# Mutations in a minibinder against a clostridial YmaF family protein

The chosen site on this YmaF family protein from Clostridia poses a problem of mixed chemistry. Its strands and loops present hydrophobic side chains alongside threonines, basic residues and exposed backbone, so a binder must cover nonpolar surface without stranding the polar groups next to it. The starting design is a 91-residue minibinder that meets the site mainly with two helices.

Target sequence, possibly a single domain: MINNTISDFMNSLDDFSDLQDSNCDCRRKKCKPKCFKICECDCEDKCEDKCERQRHVHEFLGSTRLATYVGGVHNHRFAGVTSQAIPYGNSHVHKISVNTDYFSDHFHGICVVTGPAIDVGGGKHVHLVQGFTTVSECHKHSFIFTTLIENPIQ

Starting binder: SDFDEEEFDFEQMAQAMMRVMLQMRADSNTTRGDYRRFMRQFLTALGFDDPRLLRQLTDLVREYLRSSSRRAFFRRFRRFFRFIYRRMLGG

Computed backbone of the complex, before any changes:
Amino acid sequence: MINNTISDFMNSLDDFSDLQDSNCDCRRKKCKPKCFKICECDCEDKCEDKCERQRHVHEFLGSTRLATYVGGVHNHRFAGVTSQAIPYGNSHVHKISVNTDYFSDHFHGICVVTGPAIDVGGGKHVHLVQGFTTVSECHKHSFIFTTLIENPIQ
Amino acid sequence: SDFDEEEFDFEQMAQAMMRVMLQMRADSNTTRGDYRRFMRQFLTALGFDDPRLLRQLTDLVREYLRSSSRRAFFRRFRRFFRFIYRRMLGG
Repeated sequence: MINNTISDFMNSLDDFSDLQDSNCDCRRKKCKPKCFKICECDCEDKCEDKCERQRHVHEFLGSTRLATYVGGVHNHRFAGVTSQAIPYGNSHVHKISVNTDYFSDHFHGICVVTGPAIDVGGGKHVHLVQGFTTVSECHKHSFIFTTLIENPIQ
Repeated sequence: SDFDEEEFDFEQMAQAMMRVMLQMRADSNTTRGDYRRFMRQFLTALGFDDPRLLRQLTDLVREYLRSSSRRAFFRRFRRFFRFIYRRMLGG
């Protein structure tokens, strides 16, 4: 289970939702809000390398655990791509926001933050993801899965 | 009903771990140490930190690297992972 410290960190990130990503310029003395919040750079000569090093996403797929509702016992399937990396301590996390498949006349949302990077060698990594779906039809599902190994954006 | 939610949960976790290990095996440069570090970090992230279990992981990784059948290895790995998980839950 992802601990409460990571959840609290992601809640604090909501405070920069009004910031404009199009204005990020890590080459200048003052970093745009995107670079400060996402890259943890101070817009010195180091900012560009940090932003590029952290720009990547992960594909993921999985199934929820089983749950019971009036329509019976079932689960749901999902797949998607994470957000860009979000700095967290000496590591990073990603945001996941997808809907499950539509099954038995309903679906759920998955809106969670991954755990920190787990090394898999060769400078590559994955993320463990745990949590609960949104509520739909008076129930929710738990899940546990990992992302696939990162595929950096060129 | 004979539904077993705990067995289903073990299957999901085992599949997650094995999916990553399959990707690691596709890279010929992956070392035995890389598998051990991944499995340790993965189990630690799940709350399993028993040093005895981590030592048993070294043997499992050795078996994985020697296995000629991925299906036979997956059965053994899932059995081992279920054993670890139930021991950690049982205290």

All structures and outcomes here are predictions, and no binding has been measured.

At the start, binder helix 1 runs past target R65, L66 and the stretch from I144 to I149. Helix 2 covers target I118 to G121 and L128, and binder D27, in the connecting loop, forms a salt bridge with target K124. Each candidate is made from the current lead and compared with it. All mutations are in the binder.

## R36L

R36L gives a predicted loss. Binder R36, in helix 2, has no stable contact with the target, yet the leucine variant cannot be placed reliably. The contacts do not explain this, although removing a charge might affect the binder itself.

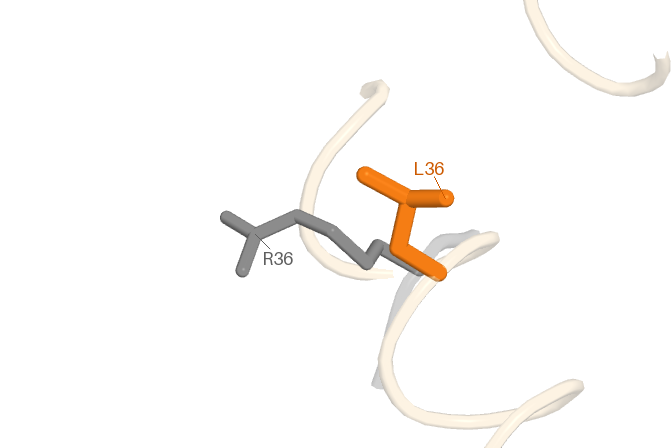
R36L, with no target residue near enough to draw; close-ups show old side chains in gray, new ones in orange and target residues in blue. Here and below, any dashes link polar atoms that lie close in one sampled model; the description keeps to bonds found in a majority of the models.

## F42I and A45F

The helix 2 pair F42I and A45F scores below the current lead. Binder F42 rests against target L128 and T146, while A45 only grazes target I118, L128 and Q130. The variant has no dependable binding mode. Moving the aromatic ring one helical turn may both vacate a filled space and crowd a narrow one, but the two effects cannot be separated.

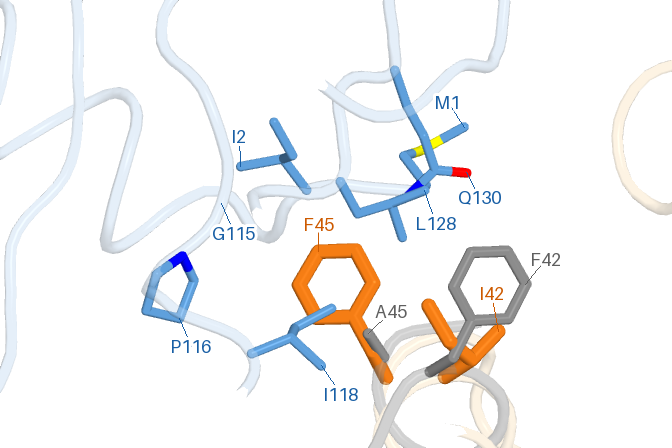
F42I and A45F laid onto the earlier pose, near target I118, L128 and Q130.

## Q12N, A16V, V20L and A45S

Combining Q12N, A16V, V20L and A45S produces a large predicted loss. In helix 1, A16 lies against target F145 and V20 against target V126 and T146; binder Q12 and A45 are peripheral. Enlarging two residues already in contact could push the helix away, though the resulting placement is too uncertain to show this or to implicate one mutation.

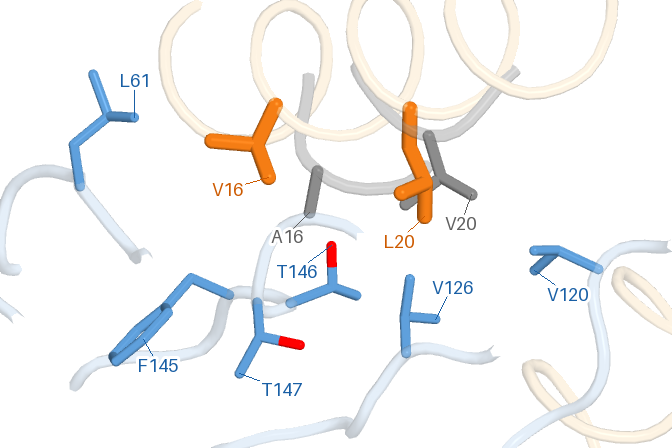
A16V and V20L beside target V126, F145 and T146.

## D34Q

The predicted effect of D34Q is strongly negative. Binder D34, in helix 2, sits against target G121, and with glutamine the model finds no convincing arrangement. Glycine lets a partner approach the backbone closely, so a short side chain may fit best. The lost charge could also matter.

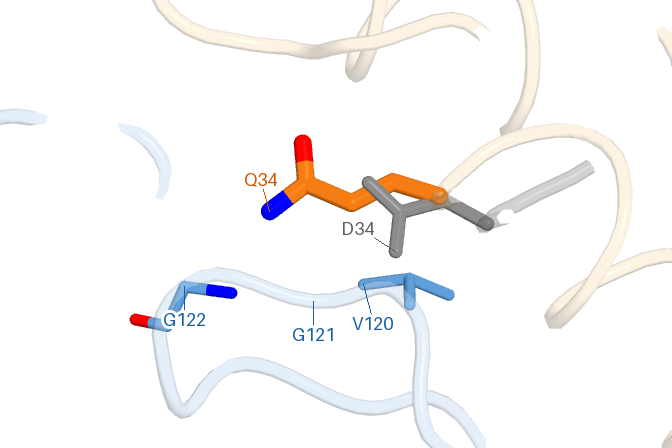
D34Q next to target V120, G121 and G122.

## L46Y

L46Y scores far below the current lead. The helix 2 leucine makes a nonpolar contact with target L128, whereas the tyrosine variant has no trustworthy pose. A rigid ring tipped with a hydroxyl is plausibly too long or too polar for this patch.

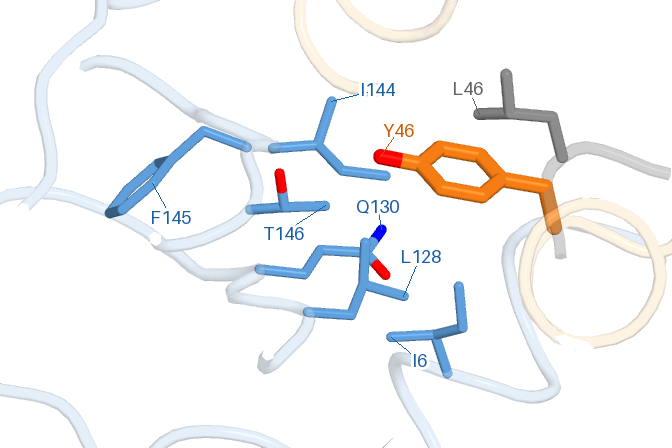
L46Y near target L128, Q130 and I144.

## F3W, Q12P, R19T and A45V

Together, F3W, Q12P, R19T and A45V bring a predicted loss. Binder F3 touches target L66 and binder R19 touches target L148, while the other two positions make only glancing contact. The new complex is poorly defined. Proline lacks the backbone NH that a helix needs, making it a reasonable suspect, but any of the four may contribute.

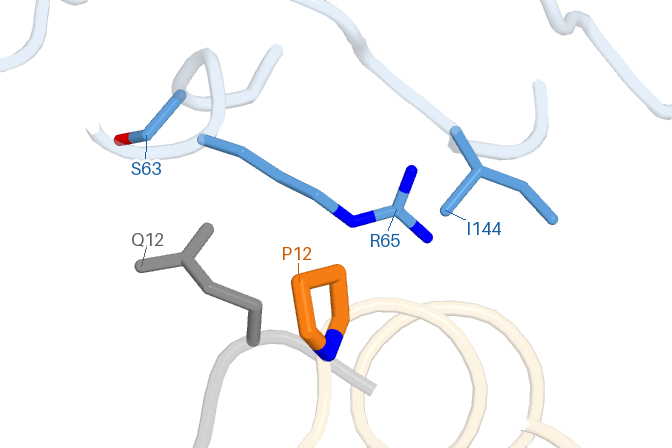
Q12P near target S63, R65 and I144.

## R19L

For R19L alone, the predicted effect is negative. Leucine might seem a natural partner for target L148, but the variant has no secure placement. Arginine offers a long aliphatic stem and a hydrogen-bonding tip, so helix 1 may need reach or charge here, which both leucine and the earlier threonine lack.

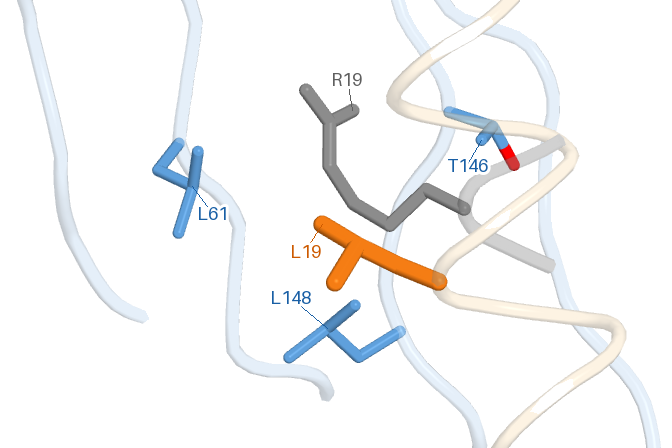
R19L among target L61, T146 and L148.

## Q23E

Q23E yields a predicted gain and becomes the current lead. Binder Q23, in helix 1, contacts target L148 and I149 and hydrogen-bonds to the I149 backbone. Glutamate keeps only the contact with I149. Elsewhere, binder R19 gains hydrogen bonds to the side chain and backbone of target T146, and binder A45 settles against target L128. Since E23 lies one turn from R19, its charge may help orient that arginine.

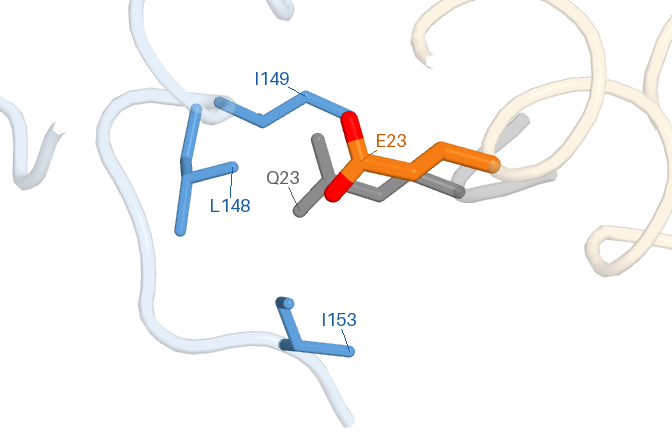
Q23E beside target L148 and I149.

## E6M

E6M scores below the current lead. Neither residue at this helix 1 position contacts the target consistently, but binder Q41 loses its hydrogen bond to the side chain of target D119. The contacts offer no direct link between these changes.

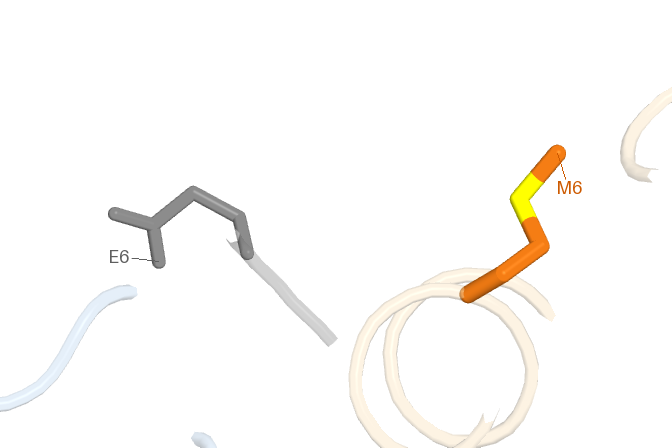
E6M, with the old binder laid onto the new pose and no target residue near enough to draw.

## M13Y

M13Y causes a large predicted loss. Tyrosine retains the methionine's contact with target I144 and adds a hydrogen bond to target Q130. However, other helix 1 interactions disappear: Q12 with the backbone of target S63, A16 with target F145, and E23 with target I149. The ring may displace the helix, costing more than its new bond returns.

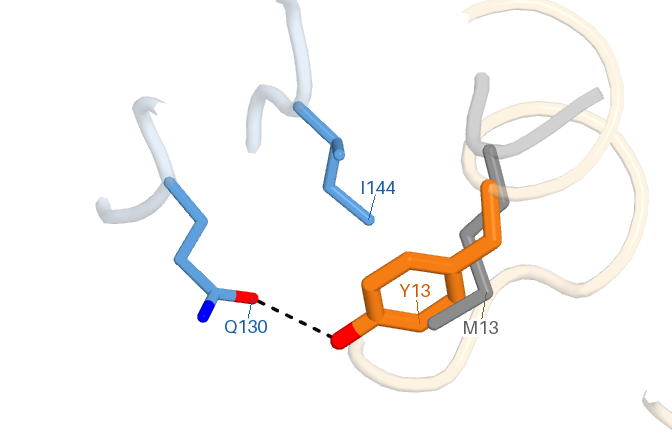
M13Y with target Q130 and I144.

## Q12M, E23F, Q41Y and F42M

The predicted effect of Q12M, E23F, Q41Y and F42M is strongly negative. In the current lead, binder Q12 hydrogen-bonds to the backbone of target S63, and binder Q41 to both backbone and side chain of target D119. Binder E23 and F42 contact target I149 and L128, respectively. No reliable complex emerges after mutation. Losing both glutamine amides could be costly, but no single cause is isolated.

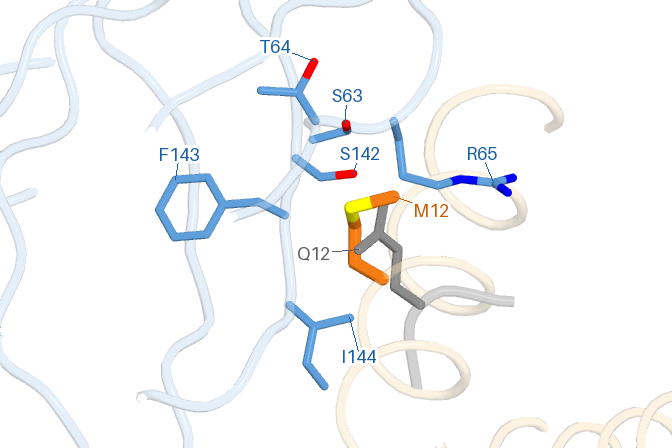
Q12M laid onto the earlier pose, near target S63, R65 and I144.

## F3S and V20T

F3S with V20T scores above the current lead and replaces it, carrying E23 forward. By now binder position 3 has no persistent target contact, with either side chain. Threonine at position 20 preserves the contact with target V126 and turns a nonpolar contact with target T146 into a hydrogen bond. Meanwhile, binder R19 loses its bond to the T146 side chain, and binder M13 and A45 ease away from target I144 and L128.

Threonine has nearly the shape of valine, so it can plausibly satisfy the target's hydroxyl without the added bulk of the leucine tried earlier. The gain nevertheless belongs to the pair.

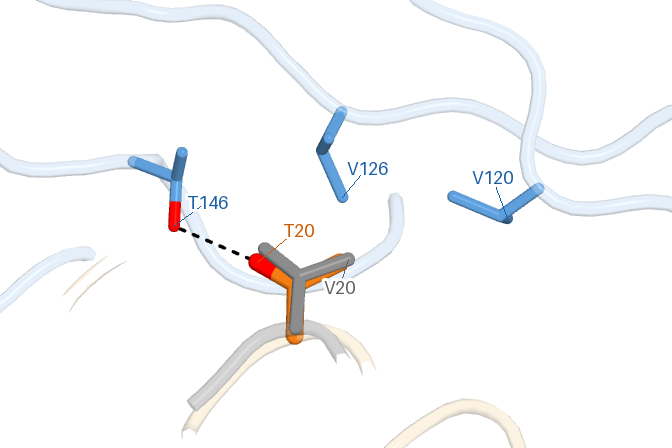
V20T with target V120, V126 and T146.

## Q12W and D34L

A large predicted loss follows Q12W and D34L. Binder Q12 now hydrogen-bonds to the backbone of target S63 and I144, and binder D34 still meets target G121. The variant's position on the target is unresolved. Tryptophan cannot reproduce the amide's bonding, and leucine, like the earlier glutamine, replaces D34 with something larger and uncharged. Either could be responsible.

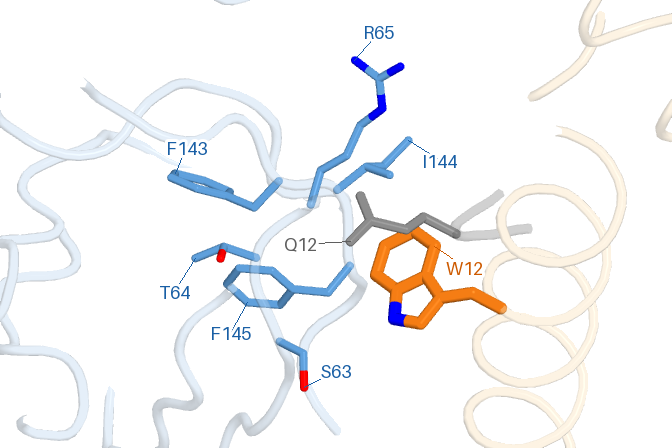
Q12W laid onto the earlier pose, near target S63, R65 and I144.

## D9M

D9M has a negative predicted effect. In this lead, the helix 1 aspartate only brushes target R65. Methionine instead contacts target M10 and I144, the binder shifts, and binder M13 regains target I144. The new nonpolar contacts seem to favor a different placement without making up for the lost acid.

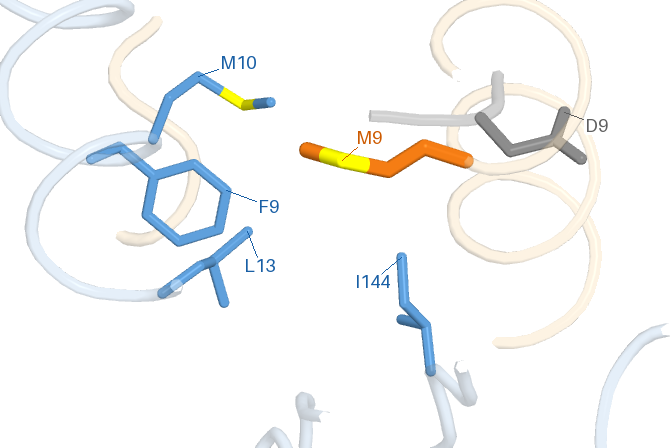
D9M near target M10 and I144, with the old binder laid onto the new pose.

## F8E, M13K, A45Q and G91Q

The combination of F8E, M13K, A45Q and G91Q gives a predicted gain, and all four join the current lead. Binder F8 had come to lie against target Q130 and I144; E8 instead contacts target R65 and L66 and hydrogen-bonds to the L66 backbone. Binder K13 rests on target I144, which M13 only skimmed, perhaps because its flexible stem fits where tyrosine's ring did not.

In helix 2, Q45 reaches target I2 and I118 and hydrogen-bonds to the backbone of target P116, well beyond alanine's light contact. The terminal residue 91 remains off the interface. Binder Q12 exchanges its bond to the target I144 backbone for one to target R65, F42 gains target I118, and F38 loses target V120. Polar tips on flexible stems appear to suit these edges, although no mutation can be credited individually.

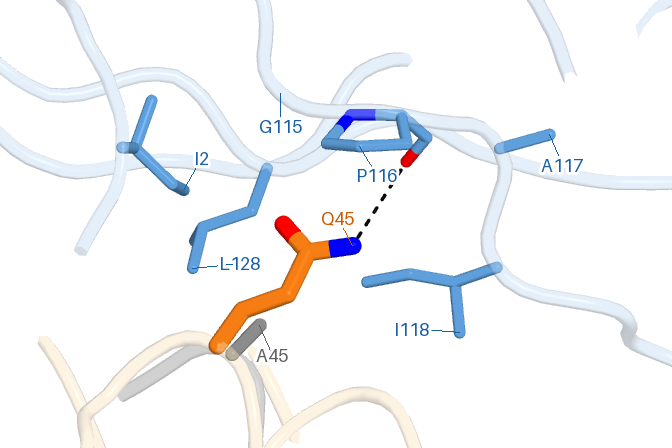
A45Q with target I2, P116 and I118.

## D9M with E8, K13, Q45 and Q91 present

In this background, D9M scores below the current lead. Binder D9 now forms a salt bridge with target R65. Methionine still touches that arginine but cannot pair with its charge. Binder E8 also loses contact with R65, and binder Q12 loses its hydrogen bonds to target R65 and the S63 backbone. The aspartate probably helps organize this polar cluster, consistent with methionine's predicted loss in both backgrounds.

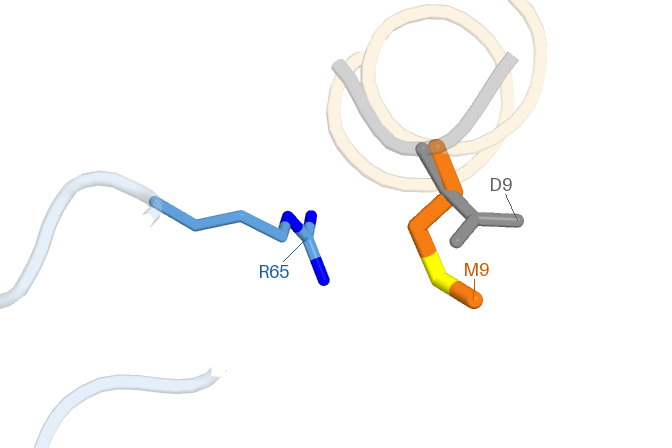
D9M beside target R65.

## What the predictions favor at this site

The best design carries F3S, F8E, M13K, V20T, Q23E, A45Q and G91Q. It scores far above the start, with a confidently predicted interface.

Final binder: SDSDEEEEDFEQKAQAMMRTMLEMRADSNTTRGDYRRFMRQFLTQLGFDDPRLLRQLTDLVREYLRSSSRRAFFRRFRRFFRFIYRRMLGQ

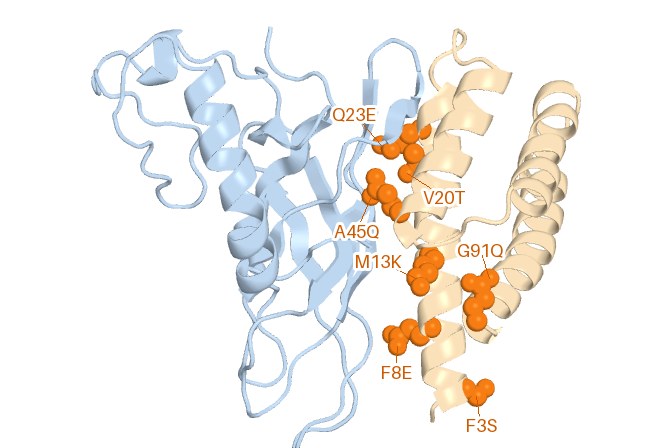
The final complex, with the target in pale blue, the binder in pale orange and side chains that differ from the start as orange spheres.

The predictions favor a nonpolar center bordered by polar partners. Binder F38, F42 and L46 cover target I118 and L128, M24 meets target V120, and the small A16 fits against target F145. Target T146 is served by binder T20 at its hydroxyl and R19 at its backbone, with E23 nearby against target L148 and I149.

Around this center, the modelled interface pairs acids at binder positions 9 and 27 with target R65 and K124, and places a short aspartate at 34 against target G121. Binder E8 and glutamines at 12, 41 and 45 reach the backbone of target L66, S63, D119 and P116, respectively, while K13 lies along target I144. Support for the residues introduced at 8, 13, 20 and 45 comes only from combined mutations.

The predictions disfavor tyrosine at binder positions 13 and 46, larger neutral residues at 34, and hydrophobic replacements for D9 or R19. That last caution extends to E6 and R36, where replacing a charge brings a predicted loss even without a steady target contact.